The target is the bacterial ThiamineS protein.

Target sequence: MGTIELRGFGPLQKKLLEKGYSFPATVEIEENLTGYALLERLDISKNQVEAVFINGIVEGLSHPISPGDRVALLPPGTPGPYRVFLGIIQKKES

Starting binder sequence: SSFLAPFGPYQIKKFKQMMFEALDMMRKGAMSINIRRGFLSLKSPELRRKFVAFMRNMLRREIKKEKDPDVKKRLKKALRIFNKTMKKVYKELQ

The predicted pose of the binder on its target:
């Protein structure tokens, strides 16, 4: 239905390259795709991704991703005050 | 305290990469949105003050150390956005 521009930070960049994606990658998606659904399509475990940047704003994996978005996958391990600066508030786990 | 966990050169390098990528992906103001969300997620006024002091000191030190003028300019921009955001947020809290 459309495409997104996708990046991975740190080890996720390497993982995407190993799966045959470019940096940045162009990924075909349908509307109302969540970060969780994107990770499933990419065959990336959700425990390898802590947050997403969507057009520069940090969101949780439940936030919708739409065609035309610029998306970056953020791995876990960002230290405390840097997390606050980047807007990584908390994991959405249930 | 784990909030002020050790920040070796590797962790600072990773933070800078993520911050610069966010700057490149952002509409004007997106970094301010992220910073505001993170700051307001801190429930203690004392923790908020510690975070602000920590980030200002860290960014000032990185600016002083940085020899690459383009990287230095980007760090200065991040500090400027941070300071403007904090001034605005504190005024709104009063």
């Amino acid at each position: 239905m459309g495409t997104i521009e996708l990046r991975g930070f740190g080890p996720l960049q390497k993982k995407l390259l190993e799966k045959g994606y470019s940096f940045p990658a162009t990924v075909e998606i349908e509307e109302n795709l969540t970060g969780y659904a994107l990770l499933e399509r990419l065959d990336i475990s959700k425990n390898q991704v802590e947050a997403v940047f969507i057009n520069g704003i940090v969101e949780g994996l439940s936030h919708p991703i739409s065609p035309g978005d610029r998306v970056a996958l953020l791995p876990p391990g960002t230290p405390g005050p840097y997390r606050v600066f980047l807007g990584i508030i908390q994991k959405k786990e249930s | 305290s784990s909030f002020l966990a050790p920040f070796g050169p590797y962790q600072i390098k990773k933070f800078k990469q993520m911050m610069f990528e966010a700057l490149d992906m952002m509409r004007k103001g997106a970094m301010s949105i992220n910073i505001r969300r993170g700051f307001l997620s801190l429930k203690s006024p004392e923790l908020r003050r510690k975070f602000v002091a920590f980030m200002r000191n860290m960014l000032r030190r990185e600016i002083k150390k940085e020899k690459d003028p383009d990287v230095k300019k980007r760090l200065k921009k991040a500090l400027r956005i941070f300071n403007k955001t904090m001034k605005k947020v504190y005024k709104e809290l009063q």

Every structure and outcome described here was predicted by computation, and none was measured in a laboratory.

## Candidate 1: Met18Arg/Ile35Leu

The starting binder served as the template, the best design so far, to which mutations were applied. Its Met18 lay against target Phe9, Leu74 and Leu86, and its Ile35 against target Phe85. Met18Arg/Ile35Leu was predicted to destabilize the complex severely and was dropped. The binder could not be placed reliably, so its new contacts were unknown. Burying a charge among hydrophobic residues was a likely cause, although Ile35Leu may have contributed.

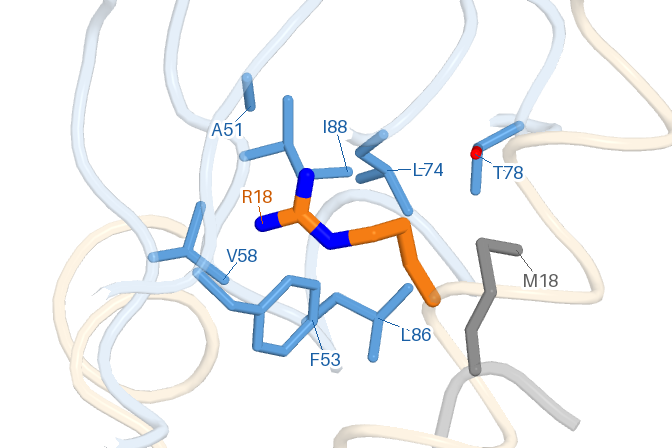
Met18Arg overlaid on the template's pose, with the old side chain in gray, the new one in orange and target residues, including Leu74 and Leu86, in blue. These views use one predicted model apiece and draw its polar contacts as dashes; the discussion ignores those that don't recur across predictions.

## Candidate 2: Met55Asn

Met55Asn altered a residue in the binder's third helix that touched target Pro81, Tyr82 and Phe85. Predicted affinity decreased sharply, and the template was kept. The binder shifted, Asn55 met target Val84 instead, and binder Phe3 lost its hold on the same target helix. A short, polar amide probably could not replace methionine against these rings.

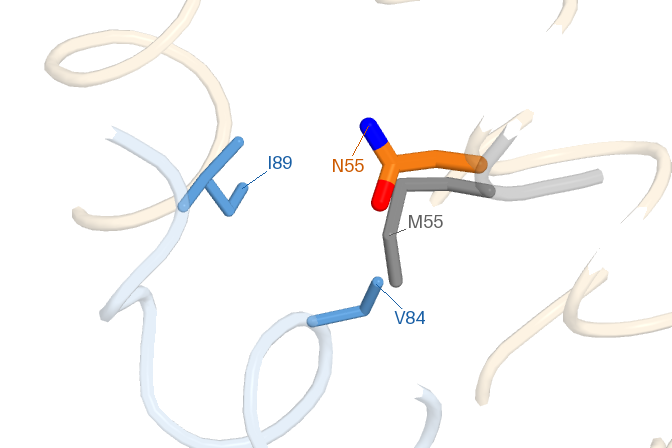
Met55Asn near target Val84 and Ile89, with the template overlaid on the new pose.

## Candidate 3: Phe7Val/Ala30Ser

Binder Phe7, in the opening loop, rested on target Pro79, Pro81 and Tyr82, while Ala30, in the second helix, met target Gly56. Phe7Val/Ala30Ser came out ahead in the prediction and became the template. Val7 only grazed Tyr82, Ser30 stayed against Gly56, and binder Arg27 approached the similarly charged target Arg70. These contacts did not explain the gain.

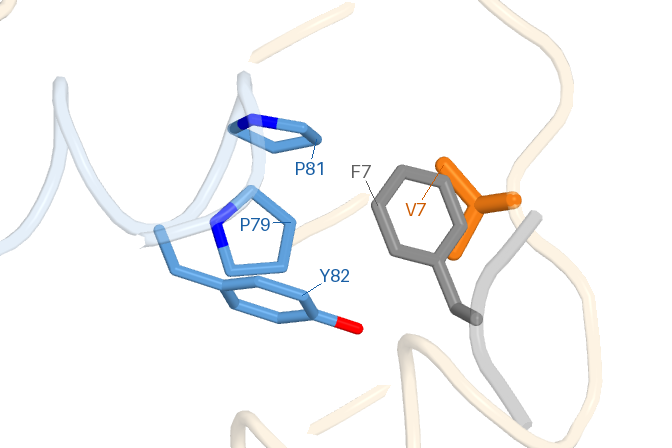
Phe7Val beside target Pro79, Pro81 and Tyr82.

## Candidate 4: Ser2Leu

Ser2Leu replaced a residue near the binder's N-terminus that made no lasting contact with the target. Predicted affinity was essentially unchanged, so serine stayed. Leu2 brushed target Gly80, presumably burying too little surface to matter.

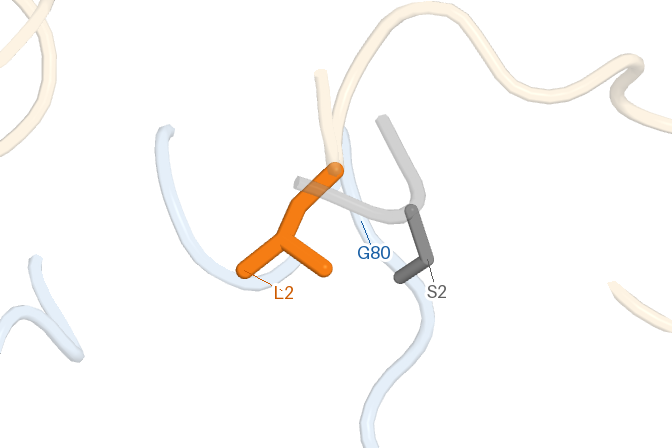
Ser2Leu beside target Gly80.

## Candidate 5: Gly38Trp

Gly38, in the binder's second helix, made light contact with target Val84, Gly87 and Ile89. Gly38Trp scored far below the template and was discarded. Trp38 pressed against target Arg83, Val84, Ile88 and Ile89 and hydrogen-bonded to the backbones of Arg83 and Ile88. However, the binder moved, and its Met25 left target Phe53 and Val71. Glycine probably allowed a close approach that the bulky indole prevented, so local contacts came at the expense of the overall fit.

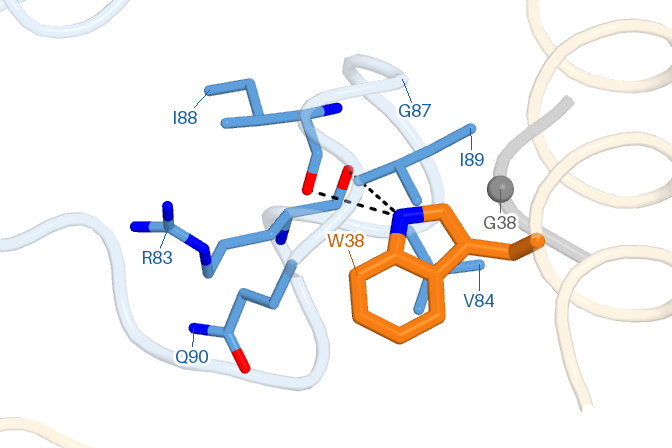
Gly38Trp among target Arg83, Val84, Ile88 and Ile89.

## Candidate 6: Lys14Glu/Ser30Ala

Lys14Glu/Ser30Ala reversed the charge of a first-helix residue that skimmed target Gly77 and restored alanine against target Gly56. The candidate scored about level with the template and was not adopted. Glu14 had no persistent partner, and Ala30 kept the Gly56 contact. Unless their effects cancelled, neither the lysine's charge nor the serine's hydroxyl seemed important.

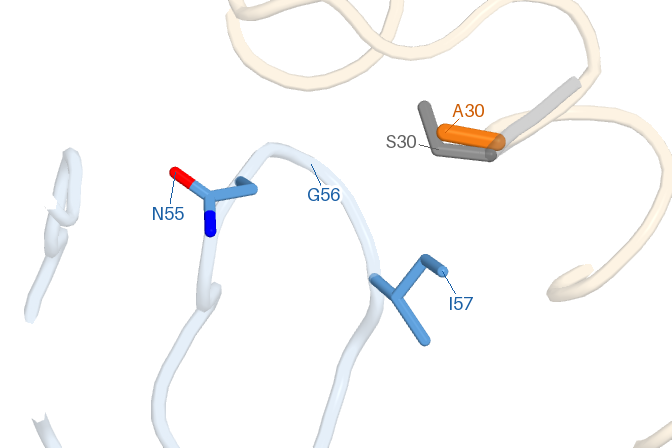
Ser30Ala beside target Asn55, Gly56 and Ile57.

## Candidate 7: Asn34Glu/Leu42Ser

Asn34, in the binder's second helix, hydrogen-bonded to the backbones of target Gly56 and Val58 and touched Ile57 and Leu86. Binder Leu42, in the following loop, covered target Val84. Asn34Glu/Leu42Ser fell far behind in the prediction, leaving the template in place. No dependable binding arrangement emerged. Glutamate lacks the amide's hydrogen-bond donor and serine lacks leucine's hydrophobic bulk, so either mutation could have been responsible.

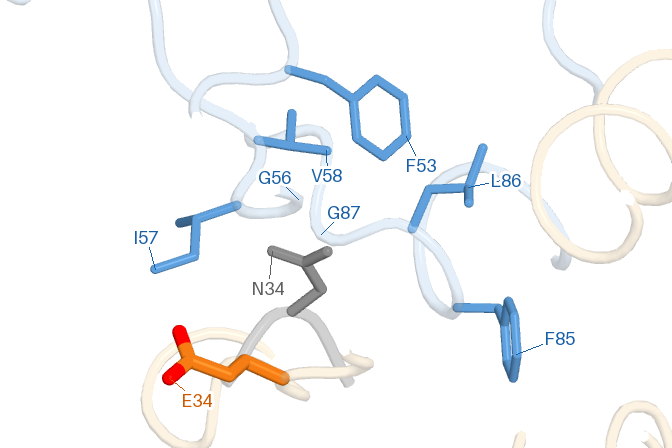
Asn34Glu overlaid on the template's pose, near target Gly56, Ile57 and Val58.

## Candidate 8: Glu21Leu/Gly38Met

In the binder's first helix, Glu21 touched target Phe9 and hydrogen-bonded to the backbone of Gly10. Binder Gly38 still sat lightly against target Val84, Gly87 and Ile89. Glu21Leu/Gly38Met was predicted to destabilize the complex greatly and was set aside. The binder shifted, with Leu21 scarcely reaching Phe9 and Met38 lying on Val84. As with tryptophan, crowding at position 38 was plausible, though losing the glutamate may also have mattered.

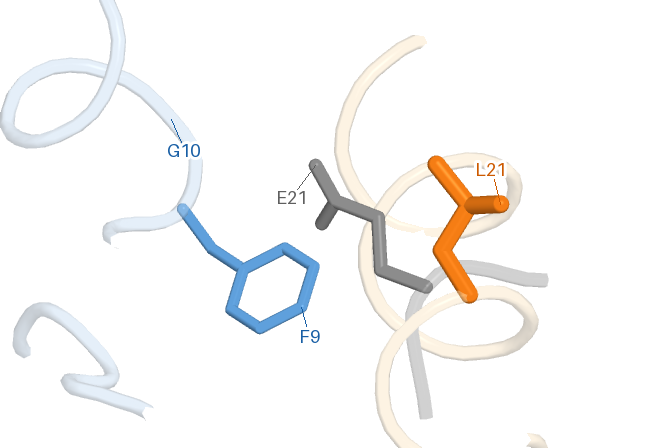
Glu21Leu beside target Phe9 and Gly10.

## Candidate 9: Met26Pro

Met26Pro changed the loop between the binder's first two helices, where methionine contacted target Phe53 and Gly56. Predicted affinity increased, and this candidate became the template. Pro26 had no stable target contact, but binder Gln17 reached target Phe9, and binder Glu21 gained contact with target Phe53 and a salt bridge to Arg70. Binder Ala22 and Met25 meanwhile left Phe53. Proline restricts the backbone and may have held the loop in a shape that positioned the first helix better.

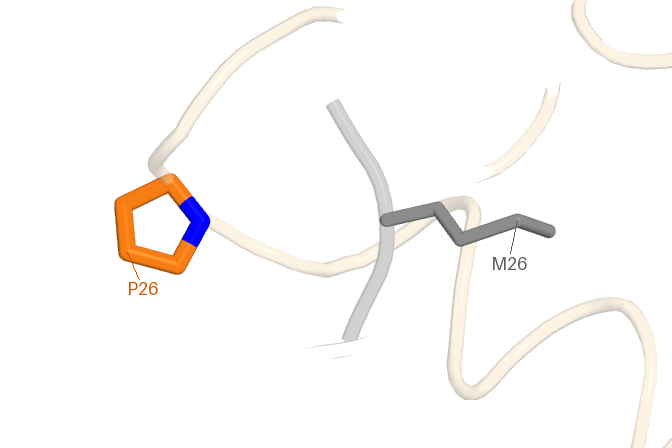
Met26Pro with the template overlaid on the new pose and no target residue near enough to show.

## Candidate 10: Ile12Met/Leu59Glu

Binder Ile12, in the first helix, grazed target Tyr82, and Leu59, in the third, grazed target Phe85. Ile12Met/Leu59Glu scored below the template and was not kept. Met12 settled against Tyr82, but Glu59 made no regular contact, and binder Phe3, Met18 and Glu21 lost some of their packing. A charge at the edge of the hydrophobic patch may have disturbed the fit, although the mutations were not tested separately.

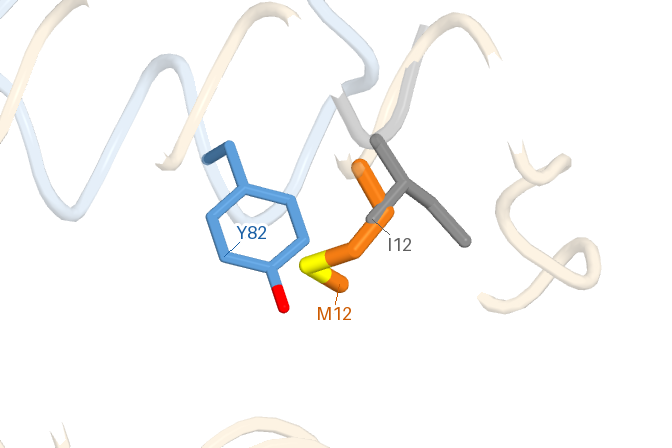
Ile12Met beside target Tyr82.

## Candidate 11: Asn34Arg/Phe51Ile

Asn34Arg/Phe51Ile replaced the amide bonded to target Gly56 and Val58, along with a third-helix ring that covered target Pro81, Val84 and Phe85. Predicted affinity decreased, and the template stood. Arg34 kept the bond to Gly56 and touched target Phe53 and Leu86, but lost Val58, while Ile51 no longer reached Phe85. Binder Glu21 also lost its salt bridge to target Arg70. Any of these losses could have outweighed the contacts gained.

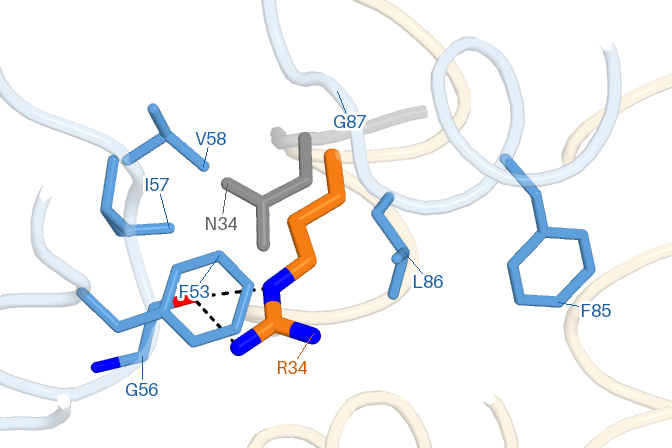
Asn34Arg among target Phe53, Gly56, Val58 and Leu86.

## Candidate 12: Tyr10Trp/Asn34Leu

Binder Tyr10, in the first helix, lightly touched target Gly10 and Pro11, while binder Asn34 held the target backbone at Gly56 and Val58. Tyr10Trp/Asn34Leu came out far behind in the prediction and was dropped. Trp10 only brushed Gly10. Leu34 fitted against target Phe53, Ile57, Val58 and Leu86 but formed no hydrogen bonds. Since leucine is close to asparagine in size, lost polar bonding seemed the likeliest cause, though an effect of Trp10 was not excluded.

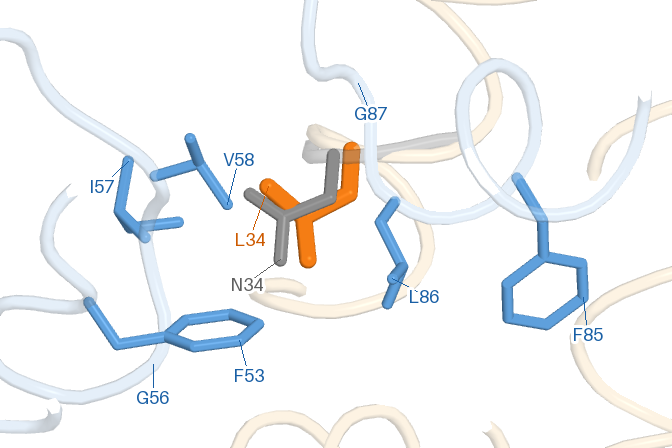
Asn34Leu among target Phe53, Ile57, Val58 and Leu86.

## Candidate 13: Ser30Asn/Ile35Glu

In the template's second helix, Ser30 now hydrogen-bonded to the backbone of target Asn55 and touched Gly56, while Ile35 lay on target Phe85. With Ser30Asn/Ile35Glu, predicted affinity decreased steeply, so neither mutation was retained. Asn30 preserved serine's contacts and added target Ile57. Glu35 remained against Phe85, and binder Glu21 lost target Phe9, Phe53 and Arg70. The cost of burying a carboxylate against an aromatic ring was a likely reason, perhaps compounded by extra bulk at position 30.

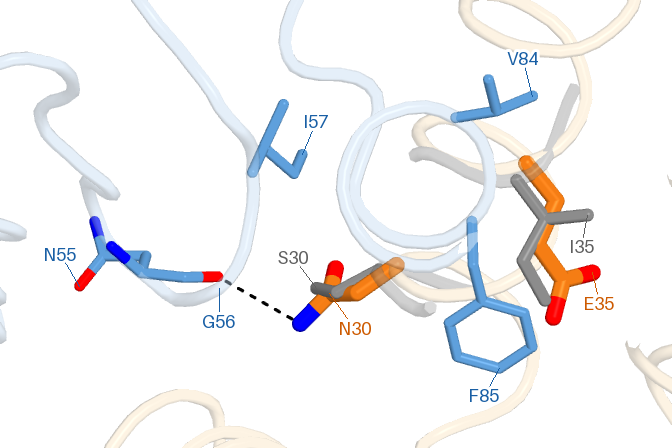
Ser30Asn/Ile35Glu with target Asn55, Gly56, Ile57, Val84 and Phe85.

## Candidate 14: Ser30Ala

Ser30Ala, made alone, removed the binder hydroxyl that bonded to target Asn55. The prediction hardly changed, and serine stayed. Ala30 still touched target Gly56, so the hydrogen bond appeared dispensable, perhaps because water could replace it. This also suggested that Phe7Val had supplied the gain in candidate 3.

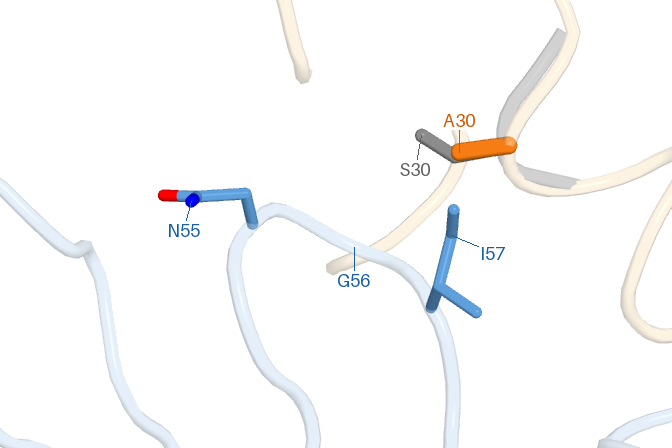
Ser30Ala near target Asn55, Gly56 and Ile57.

## Candidate 15: Met25Ala

Met25, in the loop after the binder's first helix, lay against target Asn55, Gly56 and Arg70. Met25Ala was predicted to stabilize the complex and was carried into the template. Ala25 made only faint contact with Asn55 and Gly56. However, binder Glu21 gained a salt bridge to target Arg7, and binder Ala22 and Arg27 reached target Phe53 and Ile57, respectively. Trimming the long side chain probably let its neighbours settle onto the target's strands.

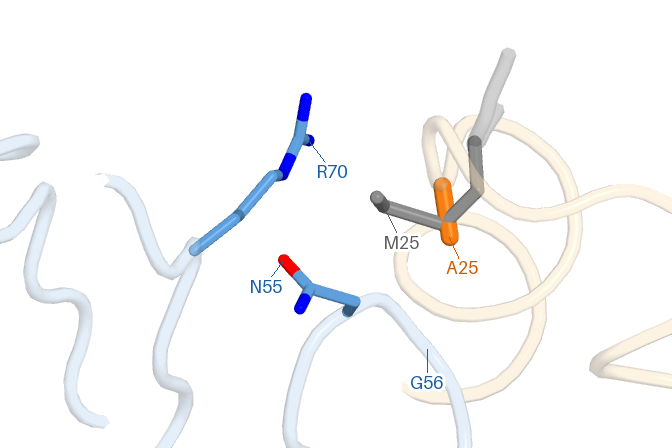
Met25Ala beside target Asn55, Gly56 and Arg70.

## Candidate 16: Leu4Phe

Leu4Phe enlarged a residue in the binder's opening loop that just reached target Pro81. Predicted affinity held roughly steady, and leucine was kept. Phe4 rested more fully on Pro81, and binder Ile12 met target Tyr82, but extra packing at this edge apparently added little.

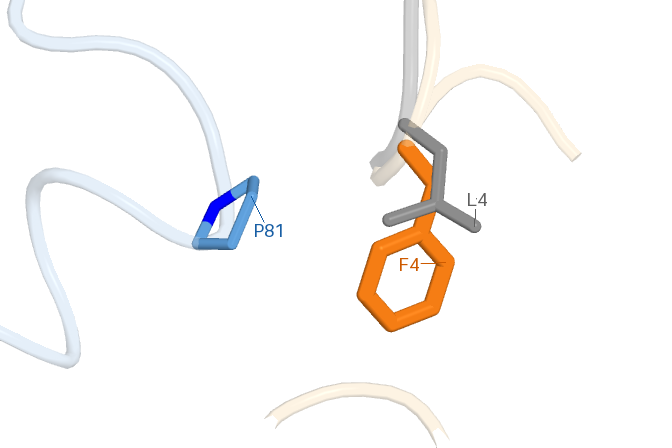
Leu4Phe beside target Pro81.

## Candidate 17: Ser30Ala

Ser30Ala was applied to the template carrying Ala25, in which serine still bonded to target Asn55 and touched Gly56. The two designs came out about even in the prediction, so the template was unchanged. Ala30 retained Gly56, and binder Arg27 picked up a contact with Asn55. The hydroxyl again seemed optional.

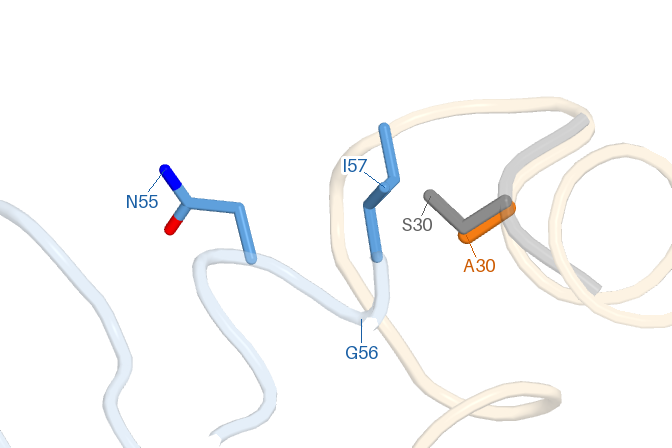
Ser30Ala with target Asn55, Gly56 and Ile57.

## Candidate 18: Ser30Thr

Ser30Thr added a methyl group to the same binder residue facing target Asn55 and Gly56. The candidate scored below the template and was discarded. Thr30 touched target Gly56 and Ile57 without bonding to Asn55, and binder Ala22 lost target Phe53. Because alanine had given up that bond without penalty, crowding by the branched side chain, or its poorer fit in a helix, was the more likely explanation.

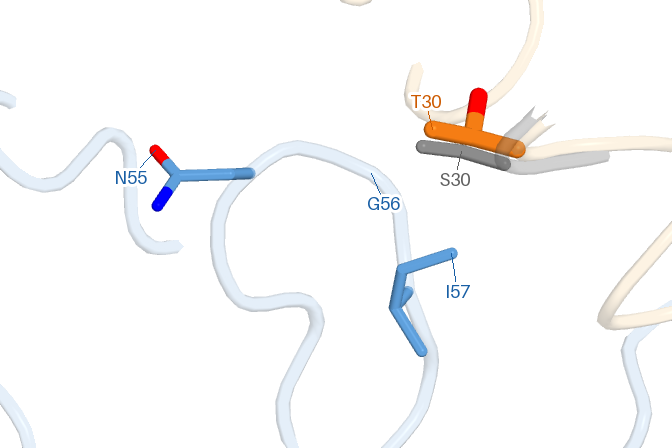
Ser30Thr beside target Asn55, Gly56 and Ile57.

## What the predictions favor

The best design was candidate 15, which carried Phe7Val/Met25Ala/Met26Pro/Ala30Ser. It scored far above the starting binder, and its interface was predicted with confidence.

Final binder sequence: SSFLAPVGPYQIKKFKQMMFEALDAPRKGSMSINIRRGFLSLKSPELRRKFVAFMRNMLRREIKKEKDPDVKKRLKKALRIFNKTMKKVYKELQ

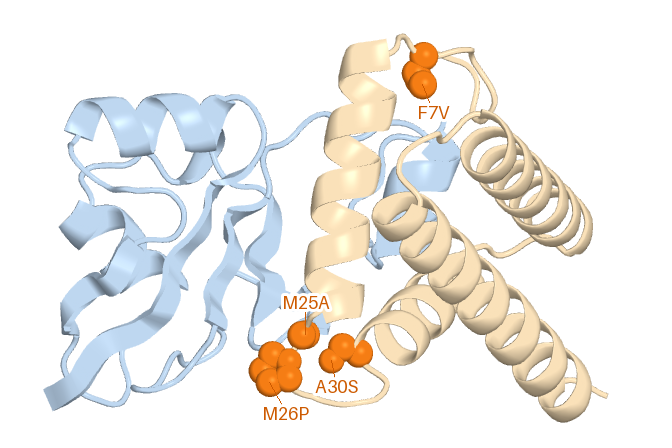
The final complex, with the target in pale blue, the binder in pale orange and side chains that differ from the start as orange spheres.

The predictions favor a hydrophobic surface around the target helix bearing Pro81, Tyr82, Val84, Phe85 and Leu86. Binder Phe15, Ile35, Phe51 and Met55 helped supply it, and Met18 extended it to target Phe9 and Leu74. The evidence was most direct for Met55, which was mutated alone.

Along the target's strands, they favor specific polar partners: asparagine at binder position 34 for the backbone of target Gly56 and Val58, and glutamate at 21 for target Arg7 and Arg70. Every candidate that replaced either fell behind, although each carried a second mutation. Binder Arg37 also paired with target Glu59 but was never varied.

Elsewhere in the binder, they favor compact residues: glycine at 38, alanine or serine at 30, alanine and proline at 25 and 26, and probably valine at 7. The changes to avoid, by these predictions, are charged or polar side chains in the hydrophobic patch, loss of the amide at 34, and added bulk at 30 or 38, even when it brings new contacts.